Recognition of Methylobacter FliT by an antibody Fv

The target was the flagellar protein FliT from Methylobacter: MSAIAELLQQLDNFADLIGVAIESGDWDGLNDLLVNRQEVLLTLSTLALSDQERELAVRTMASIQSTDRQFLVIVQSQKETLQKQVASLAHDRKAVQAYQSE

The starting binder was an antibody Fv: VH: EVKLLESGGGLVKPGGSLKLSCTASGIILSDNAISWVRQIPEKRLEWVASISTSGLTTYPDSVAGRFTISRDNVRNILYLQMSSLRSEDTALYYCARIGALSYWGQGTLVTVSS VL: DIVMTQAAFSNPVTLGTSASISCRSTKSVVDSFGFTYLYWYLQKPGQSPQLLIYQASSRASGVPNRFSSSGSGTDFTLRISRVEAEDVGVYYCAQNLQFPITFGGGTKLEIK

Predicted structure:
């Protein structure tokens, strides 16, 4: 497998694992994945690429940008869900505390 | 909810051609690396094609030059064009996202028999 | 090509006991970052394969913690503690480090 093919495969794997980390709420794992993905992107930027390889790299980067925008939408939705759950738990705790103080 | 649904299977003679389709909902095919995987009845799974998010296509030697994976990003449909079919191509064909985010269709049966 | 090898049958097990399923690859499935591109699937009778384990040891969403996987580089073991009737099926390992993507031949889990 060529050096660029390996790097492109690694980028696809990072997109896969980032999606899982977001769905499972693994924010520490997500941060580690983003750091490592950046390292692969920097490595890719240093390679001498043929015209065909450059075209593949550009399309891959555009896909990463598209996927990242979708991940941001998902993260925002999960944040809103968590905010509702926290508000509900605060309400339930207040009701229990009122009962216990009587 | 992600759903993948294969269609287009059937009976075909050796040397013939067939085009499989996979319709997708809940997932954008252009943002995901998607594959075709076949299962020889009651036996092993064999990967036969992938298309990456960048549009790069890959095939194993067993089908290279005979199968072509493609997608219609507007309709969100994945295709597998099969030609020069052989009896060993008889299998249940799945449309699948392989990896940690895993989605599989139910499969479409292709039978290559004289 | 990376060849994935599994035995076709597990040793039969009694419900509630543990089972182990082995998978070997002809080359390491670990990349330069230490990620292990080893996946386990279960195919229950009449169903499509479903993901159990990704990255060699991480359980997929909804997979009970009685499923675990261990191993290194080329040798991997899926362990099922307290086997249940619903665990019956064929277990496949797969690698996605490099093309071609390859699957093991599958191991059928049998209950006594």
């Amino acid at each position: 497998m060529s050096a660029i093919a390996e790097l492109l495969q690694q980028l696809d794997n990072f997109a896969d694992l980032i999606g899982v980390a977001i769905e499972s709420g693994d924010w520490d794992g997500l941060n580690d994945l983003l750091v490592n993905r950046q390292e692969v992107l920097l490595t890719l930027s240093t390679l001498a690429l043929s015209d065909q390889e450059r075209e593949l790299a550009v399309r891959t980067m555009a896909s990463i940008q598209s996927t990242d925008r979708q991940f941001l939408v998902i993260v925002q939705s999960q944040k809103e869900t968590l905010q509702k759950q926290v508000a509900s738990l605060a309400h339930d705790r207040k009701a229990v505390q009122a009962y216990q103080s009587e | 909810e992600v759903k993948l649904l294969e269609s287009g299977g059937g009976l075909v003679k050796p040397g013939g051609s067939l085009k499989l389709s996979c319709t997708a909902s809940g997932i954008i095919l252009s943002d995901n690396a998607i594959s075709w995987v076949r299962q020889i009845p009651e036996k092993r799974l064999e990967w036969v094609a992938s298309i990456s998010t960048s549009g790069l296509t890959t095939y194993p030697d067993s089908v290279a030059g005979r199968f072509t994976i493609s997608r219609d990003n507007v309709r969100n449909i994945l295709y597998l064009q099969m030609s020069s079919l052989r009896s060993e191509d008889t299998a249940l064909y799945y449309c699948a996202r392989i990896g940690a985010l895993s989605y599989w269709g139910q499969g479409t049966l292709v039978t290559v028999s004289s | 090509d990376i060849v994935m090898t599994q035995a076709a049958f597990s040793n039969p097990v009694t419900l509630g006991t543990s089972a182990s399923i082995s998978c070997r690859s002809t080359k390491s499935v670990v990349d330069s970052f230490g990620f292990t591109y080893l996946y386990w699937y279960l195919q229950k009778p009449g169903q499509s394969p479903q993901l159990l384990i990704y990255q060699a040891s991480s359980r997929a969403s909804g997979v009970p913690n009685r499923f675990s996987s261990s191993g290194s580089g080329t040798d991997f073991t899926l362990r099922i503690s307290r086997v249940e009737a619903e665990d019956v099926g064929v277990y496949y390992c797969a690698q996605n480090l490099q093309f071609p993507i390859t699957f093991g031949g599958g191991t059928k889990l049998e209950i006594k």

The site lay on the target's helices. VH loops met D16, G19, V20 and a stretch from L56 to Q70, while VL reached Q9 and laid aromatic rings against N13, F14, L17 and residues from L33 to V40. Binder residues are prefixed VH or VL and numbered sequentially along each chain; unprefixed residues are the target's. Every structure here, and every gain, loss or tie, was computed rather than measured. The starting design was the first baseline.

1. When VH A33K was applied, predicted binding stayed about level. In CDR-H1, alanine had made no lasting contact, whereas lysine formed a salt bridge with D12 and a hydrogen bond to Q9. The cost of desolvating the charges may have offset these gains, and the edit was not kept.

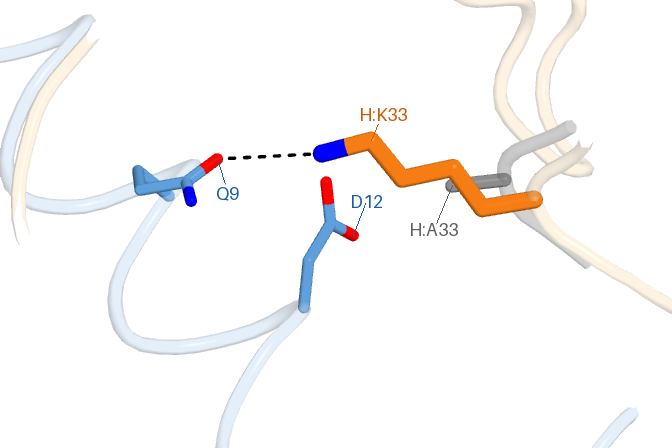
VH A33K beside Q9 and D12, with the old side chain gray, the new one orange and target residues blue. Throughout, dashed lines are the polar contacts of just the one model drawn; some don't hold up in repeat predictions, and the text doesn't count them.

2. Following VH S54T and VH G99S, the complex showed greatly impaired predicted binding. The CDR-H2 threonine kept the backbone hydrogen bond to R59 and added packing there. The CDR-H3 serine hydrogen-bonded to D16, which glycine had only grazed. These contacts did not explain the loss, and neither edit could be blamed alone.

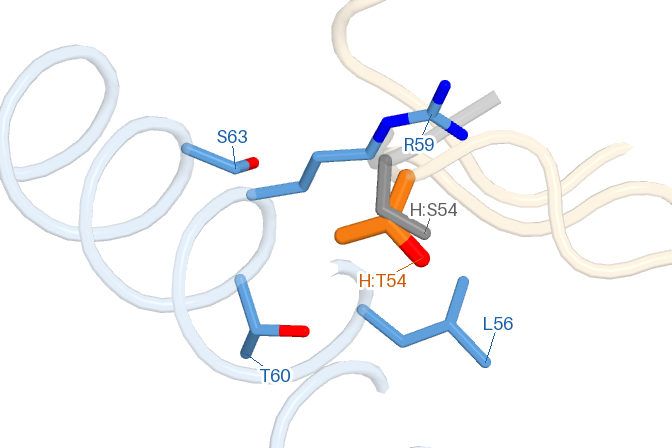
VH S54T with target L56, R59, T60 and S63.

3. The binder was altered by VH A100Y, and its predicted grip loosened. The CDR-H3 tyrosine lay against D16 and V20 and hydrogen-bonded to E23, but the backbone hydrogen bonds linking VH A100 and VH L101 to D16 disappeared. The ring probably needed more room than the loop could give.

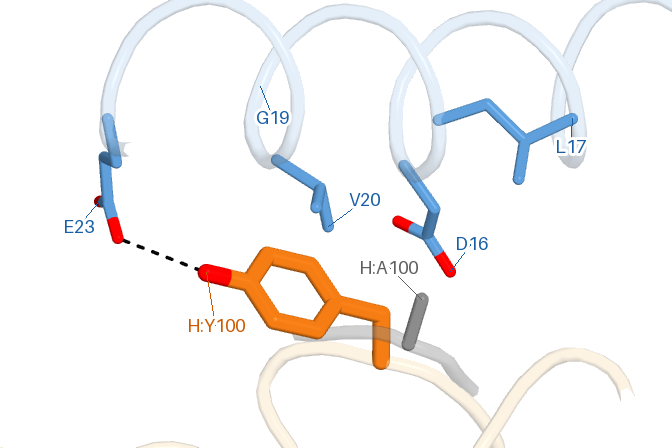
VH A100Y with D16, V20 and E23.

4. The modeled complex suggested that VL Y37G left binding about equal to the baseline's. Removing this CDR-L1 ring ended its contact with N13. Nearby, VL F35 left L33 for N13 and VL F33 gained a backbone hydrogen bond to N36, which may have compensated. Tyrosine was retained.

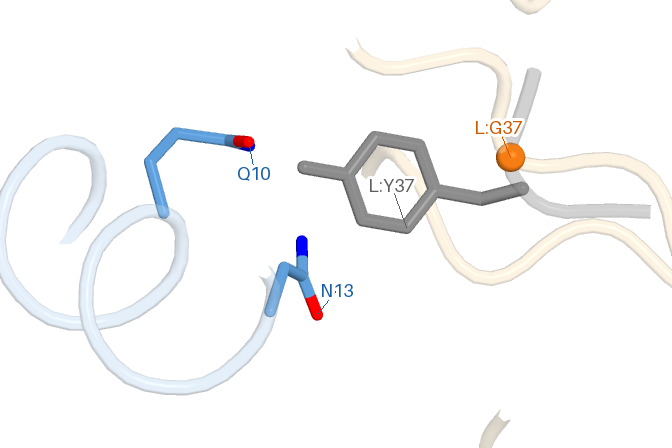
VL Y37G with Q10 and N13.

5. With VH A100I applied, predicted binding went down. Isoleucine rested against D16 and L17, but the backbone hydrogen bonds to D16 were lost as in round 3, and VL Y54 parted from V20. Aliphatic bulk seemed to suit the position no better than a ring.

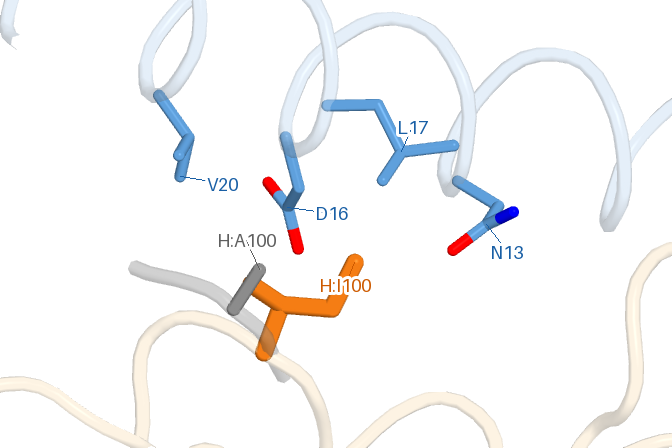
VH A100I with N13, D16, L17 and V20.

6. Following VL Y37T, computed binding was essentially unchanged, and the baseline stood. Threonine, like glycine, gave up the contact with N13, suggesting that it was dispensable. Elsewhere, VH D31 gained a hydrogen bond to S63 while VH S54 lost its backbone bond to R59.

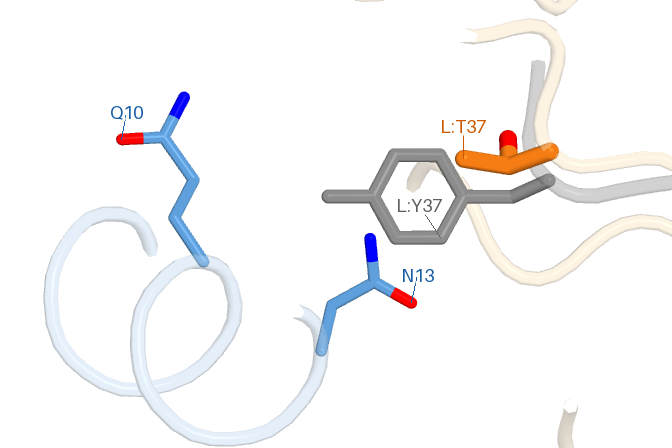
VL Y37T with Q10 and N13.

7. The edit VH I28G left the predicted grip much as it was. This CDR-H1 isoleucine had only brushed Q70, and glycine made no persistent contact, so there was apparently little to lose. The edit was set aside.

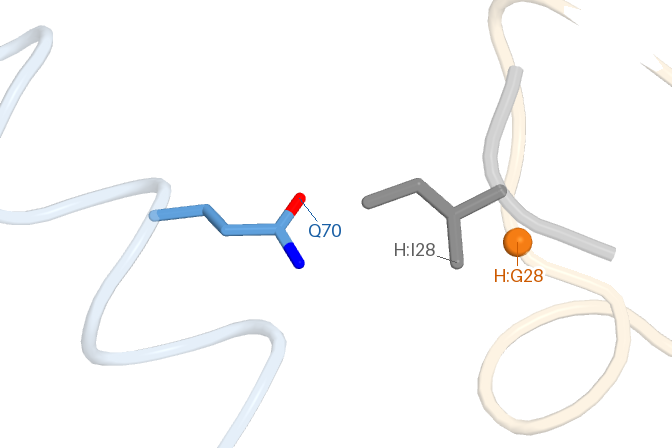
VH I28G with Q70.

8. The model suggested that VH S30T tightened binding, and it entered the baseline. Where the CDR-H1 serine had scarcely reached S63, threonine made a backbone hydrogen bond to it. VH D31 also bonded to S63, VH A100 met V20, and VH S54 exchanged its bond to R59 for contact with L8. The branched side chain may have settled the loop against the helix.

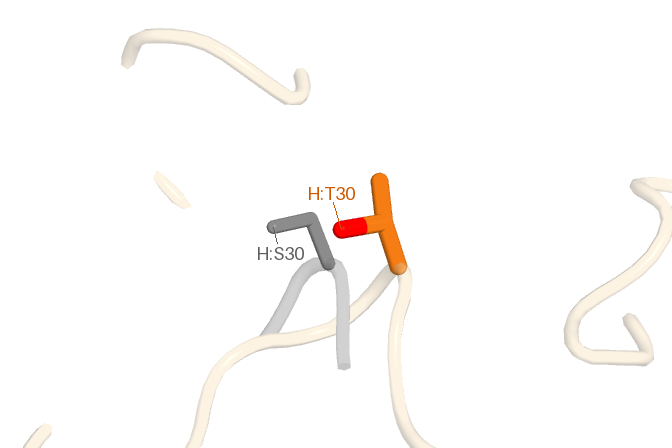
VH S30T, with no target residue near enough to be drawn.

9. When VL F33I was applied, predicted binding fell. The CDR-L1 phenylalanine had spanned F14, N36, E39 and V40, whereas isoleucine reached only Q10 and F14. VL S32 gained hydrogen bonds to E6 and Q10, but VH T30 and VH T53 lost backbone bonds to S63 and D12. This broad patch appeared to prefer a flat ring.

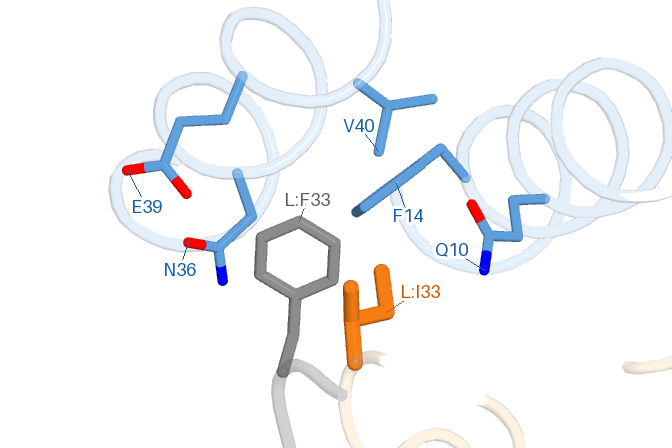
VL F33I with Q10, F14, N36, E39 and V40.

10. Following VH A100H, modeled binding was severely impaired. Histidine kept the backbone hydrogen bond to D16 and bonded further to that residue, yet VH R97 stopped packing against D16 and VH D31 lost its bond to S63. Since tyrosine, isoleucine and histidine all fared worse than alanine, size was the likeliest common cause.

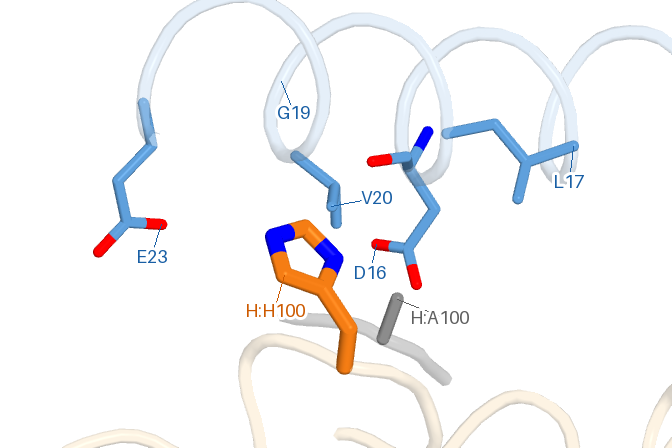
VH A100H with D16, V20 and E23.

11. The binder was altered by VH T53R, and its predicted grip loosened sharply. The CDR-H2 threonine had held D12 through backbone and side-chain hydrogen bonds while nestling against S63. Arginine replaced all this with a salt bridge to D12. Complementary charge apparently could not substitute for a short, closely fitted hydroxyl.

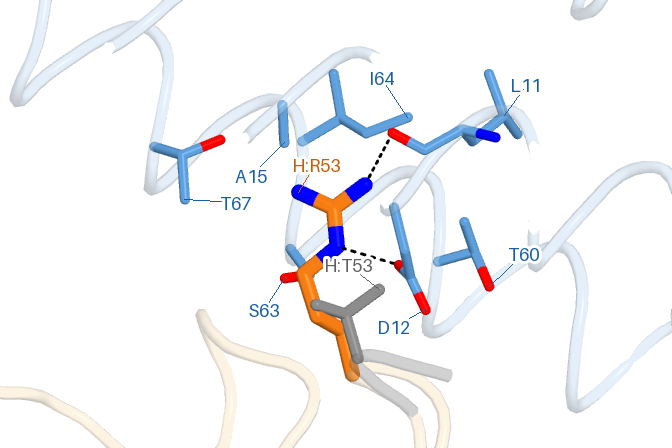
VH T53R with D12, T60, S63 and T67.

12. The modeled complex indicated that VH S52Q strengthened binding, and the edit was carried forward. In CDR-H2, serine had just skimmed D12, while the longer glutamine lightly touched A5, L8 and Q9 as well. VL Y37 gained contact with L17. Better filling of a gap was plausible, though such faint contacts explained little.

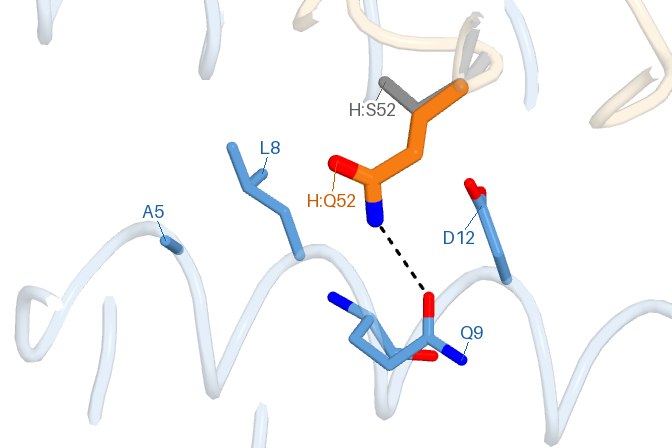
VH S52Q with A5, L8, Q9 and D12.

13. When VH L56V and VL Y37P were applied together, predicted binding dropped steeply. The shorter CDR-H2 valine kept target L56 but lost A5. Proline gave up N13 and L17, and VL N96 lost backbone hydrogen bonds to Q9 and N13. Because glycine and threonine had been tolerated there, proline may have distorted the loop, but its effect was not separated from valine's.

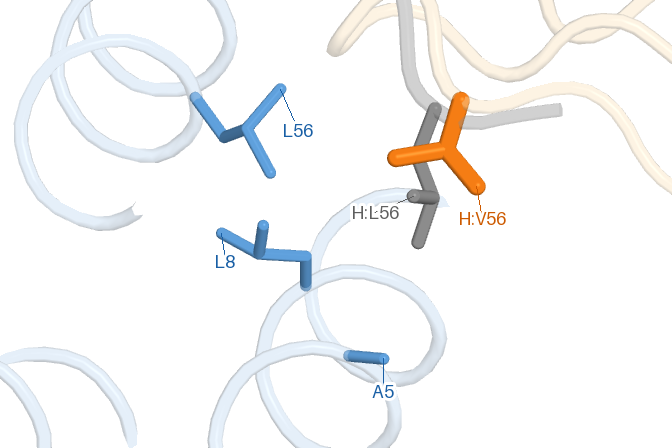
VH L56V with target A5, L8 and L56.

14. Following VH N32Y, the complex showed weaker predicted binding. The CDR-H1 asparagine had no stable contact, and tyrosine reached T67. VH T53 gained a hydrogen bond to T60, but VH D31 parted from S63, VH S54 from L8 and VL Y37 from L17. Accommodating the ring may have shifted the Fv.

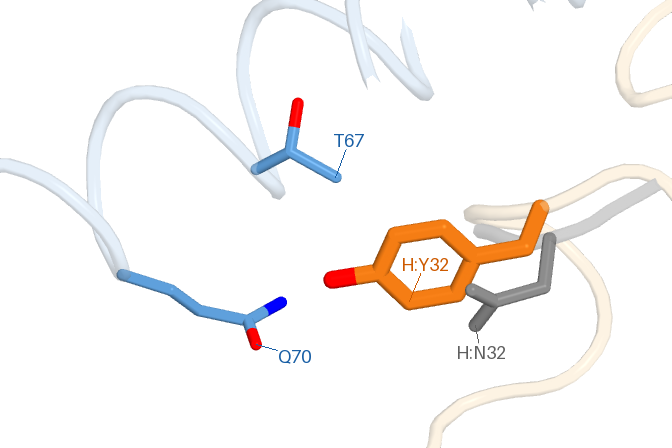
VH N32Y with T67 and Q70.

15. The binder was altered by VH T58Y and VL F35N. Its predicted grip tightened, and both joined the baseline. The CDR-H2 tyrosine reached M1, where threonine had made no lasting contact. The CDR-L1 asparagine kept L17 but released F14 and L33. VH Q52 settled against Q9 and VH T53 bonded to T60, although VH T30 and VH D31 lost their bonds to S63. Neither edit could be credited alone.

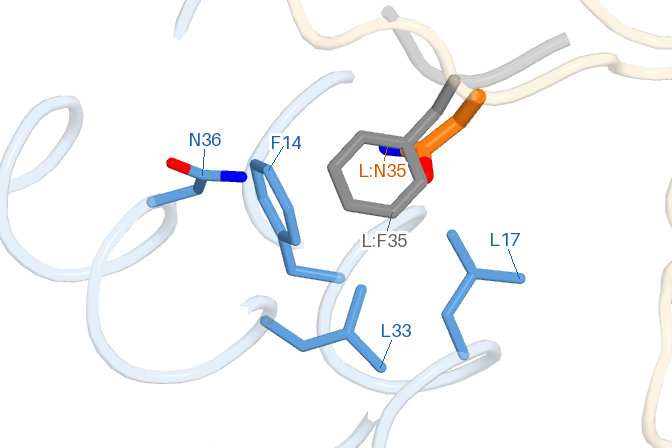
VL F35N with F14, L17, L33 and N36.

16. The model suggested that VH S54I with VL F33Y greatly loosened binding relative to the baseline. Isoleucine lay against R59 and T60 but lost serine's backbone hydrogen bond to T60 and its contact with target L56. Tyrosine preserved the ring's contacts and added E39. VH Q52 stopped packing against Q9 and VH T53 lost its backbone bond to D12, hinting at crowding in CDR-H2, though neither edit was tested alone.

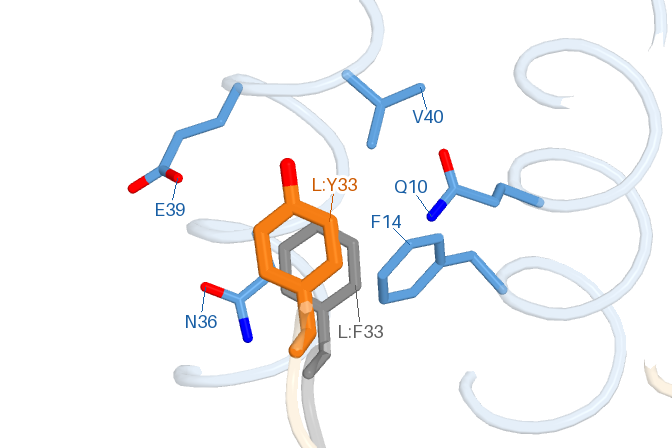
VL F33Y with F14, N36, E39 and V40.

The best design came from round 15 and carried VH S30T, VH S52Q, VH T58Y and VL F35N. It was predicted to bind far better than the start, with a confidently modeled interface.

Its sequence was: VH: EVKLLESGGGLVKPGGSLKLSCTASGIILTDNAISWVRQIPEKRLEWVASIQTSGLTYYPDSVAGRFTISRDNVRNILYLQMSSLRSEDTALYYCARIGALSYWGQGTLVTVSS VL: DIVMTQAAFSNPVTLGTSASISCRSTKSVVDSFGNTYLYWYLQKPGQSPQLLIYQASSRASGVPNRFSSSGSGTDFTLRISRVEAEDVGVYYCAQNLQFPITFGGGTKLEIK

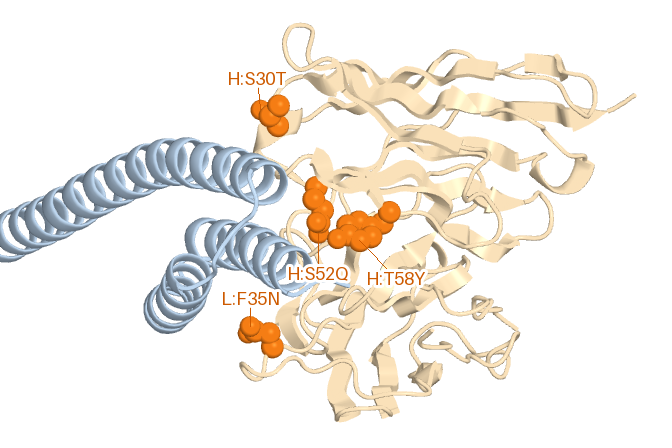
The whole final complex, with the target pale blue, the binder pale orange and side chains that differ from the start as orange spheres.

The predictions favored a close fit around the target's two central aspartates. D12 was best served by a compact hydroxyl at VH T53, and D16 by a salt bridge from VH R97 plus backbone hydrogen bonds from a small VH A100 and from VH L101. Around them, VH D31 bonded to S66 and Q70, VH L56 supplied nonpolar packing, VL F99 covered Q9, and the ring of VL F33 spanned F14, N36 and V40. Modest enlargement to VH T30 and VH Q52 was favored, as were VH Y58 and VL N35 as a pair, while VH I28 and VL Y37 tolerated trimming. The predictions disfavored bulk in place of VH N32, VH T53 or VH A100, isoleucine for VL F33, and the paired edits that included a branched replacement for VH S54 or proline for VL Y37. Added contacts alone were a poor guide to predicted binding.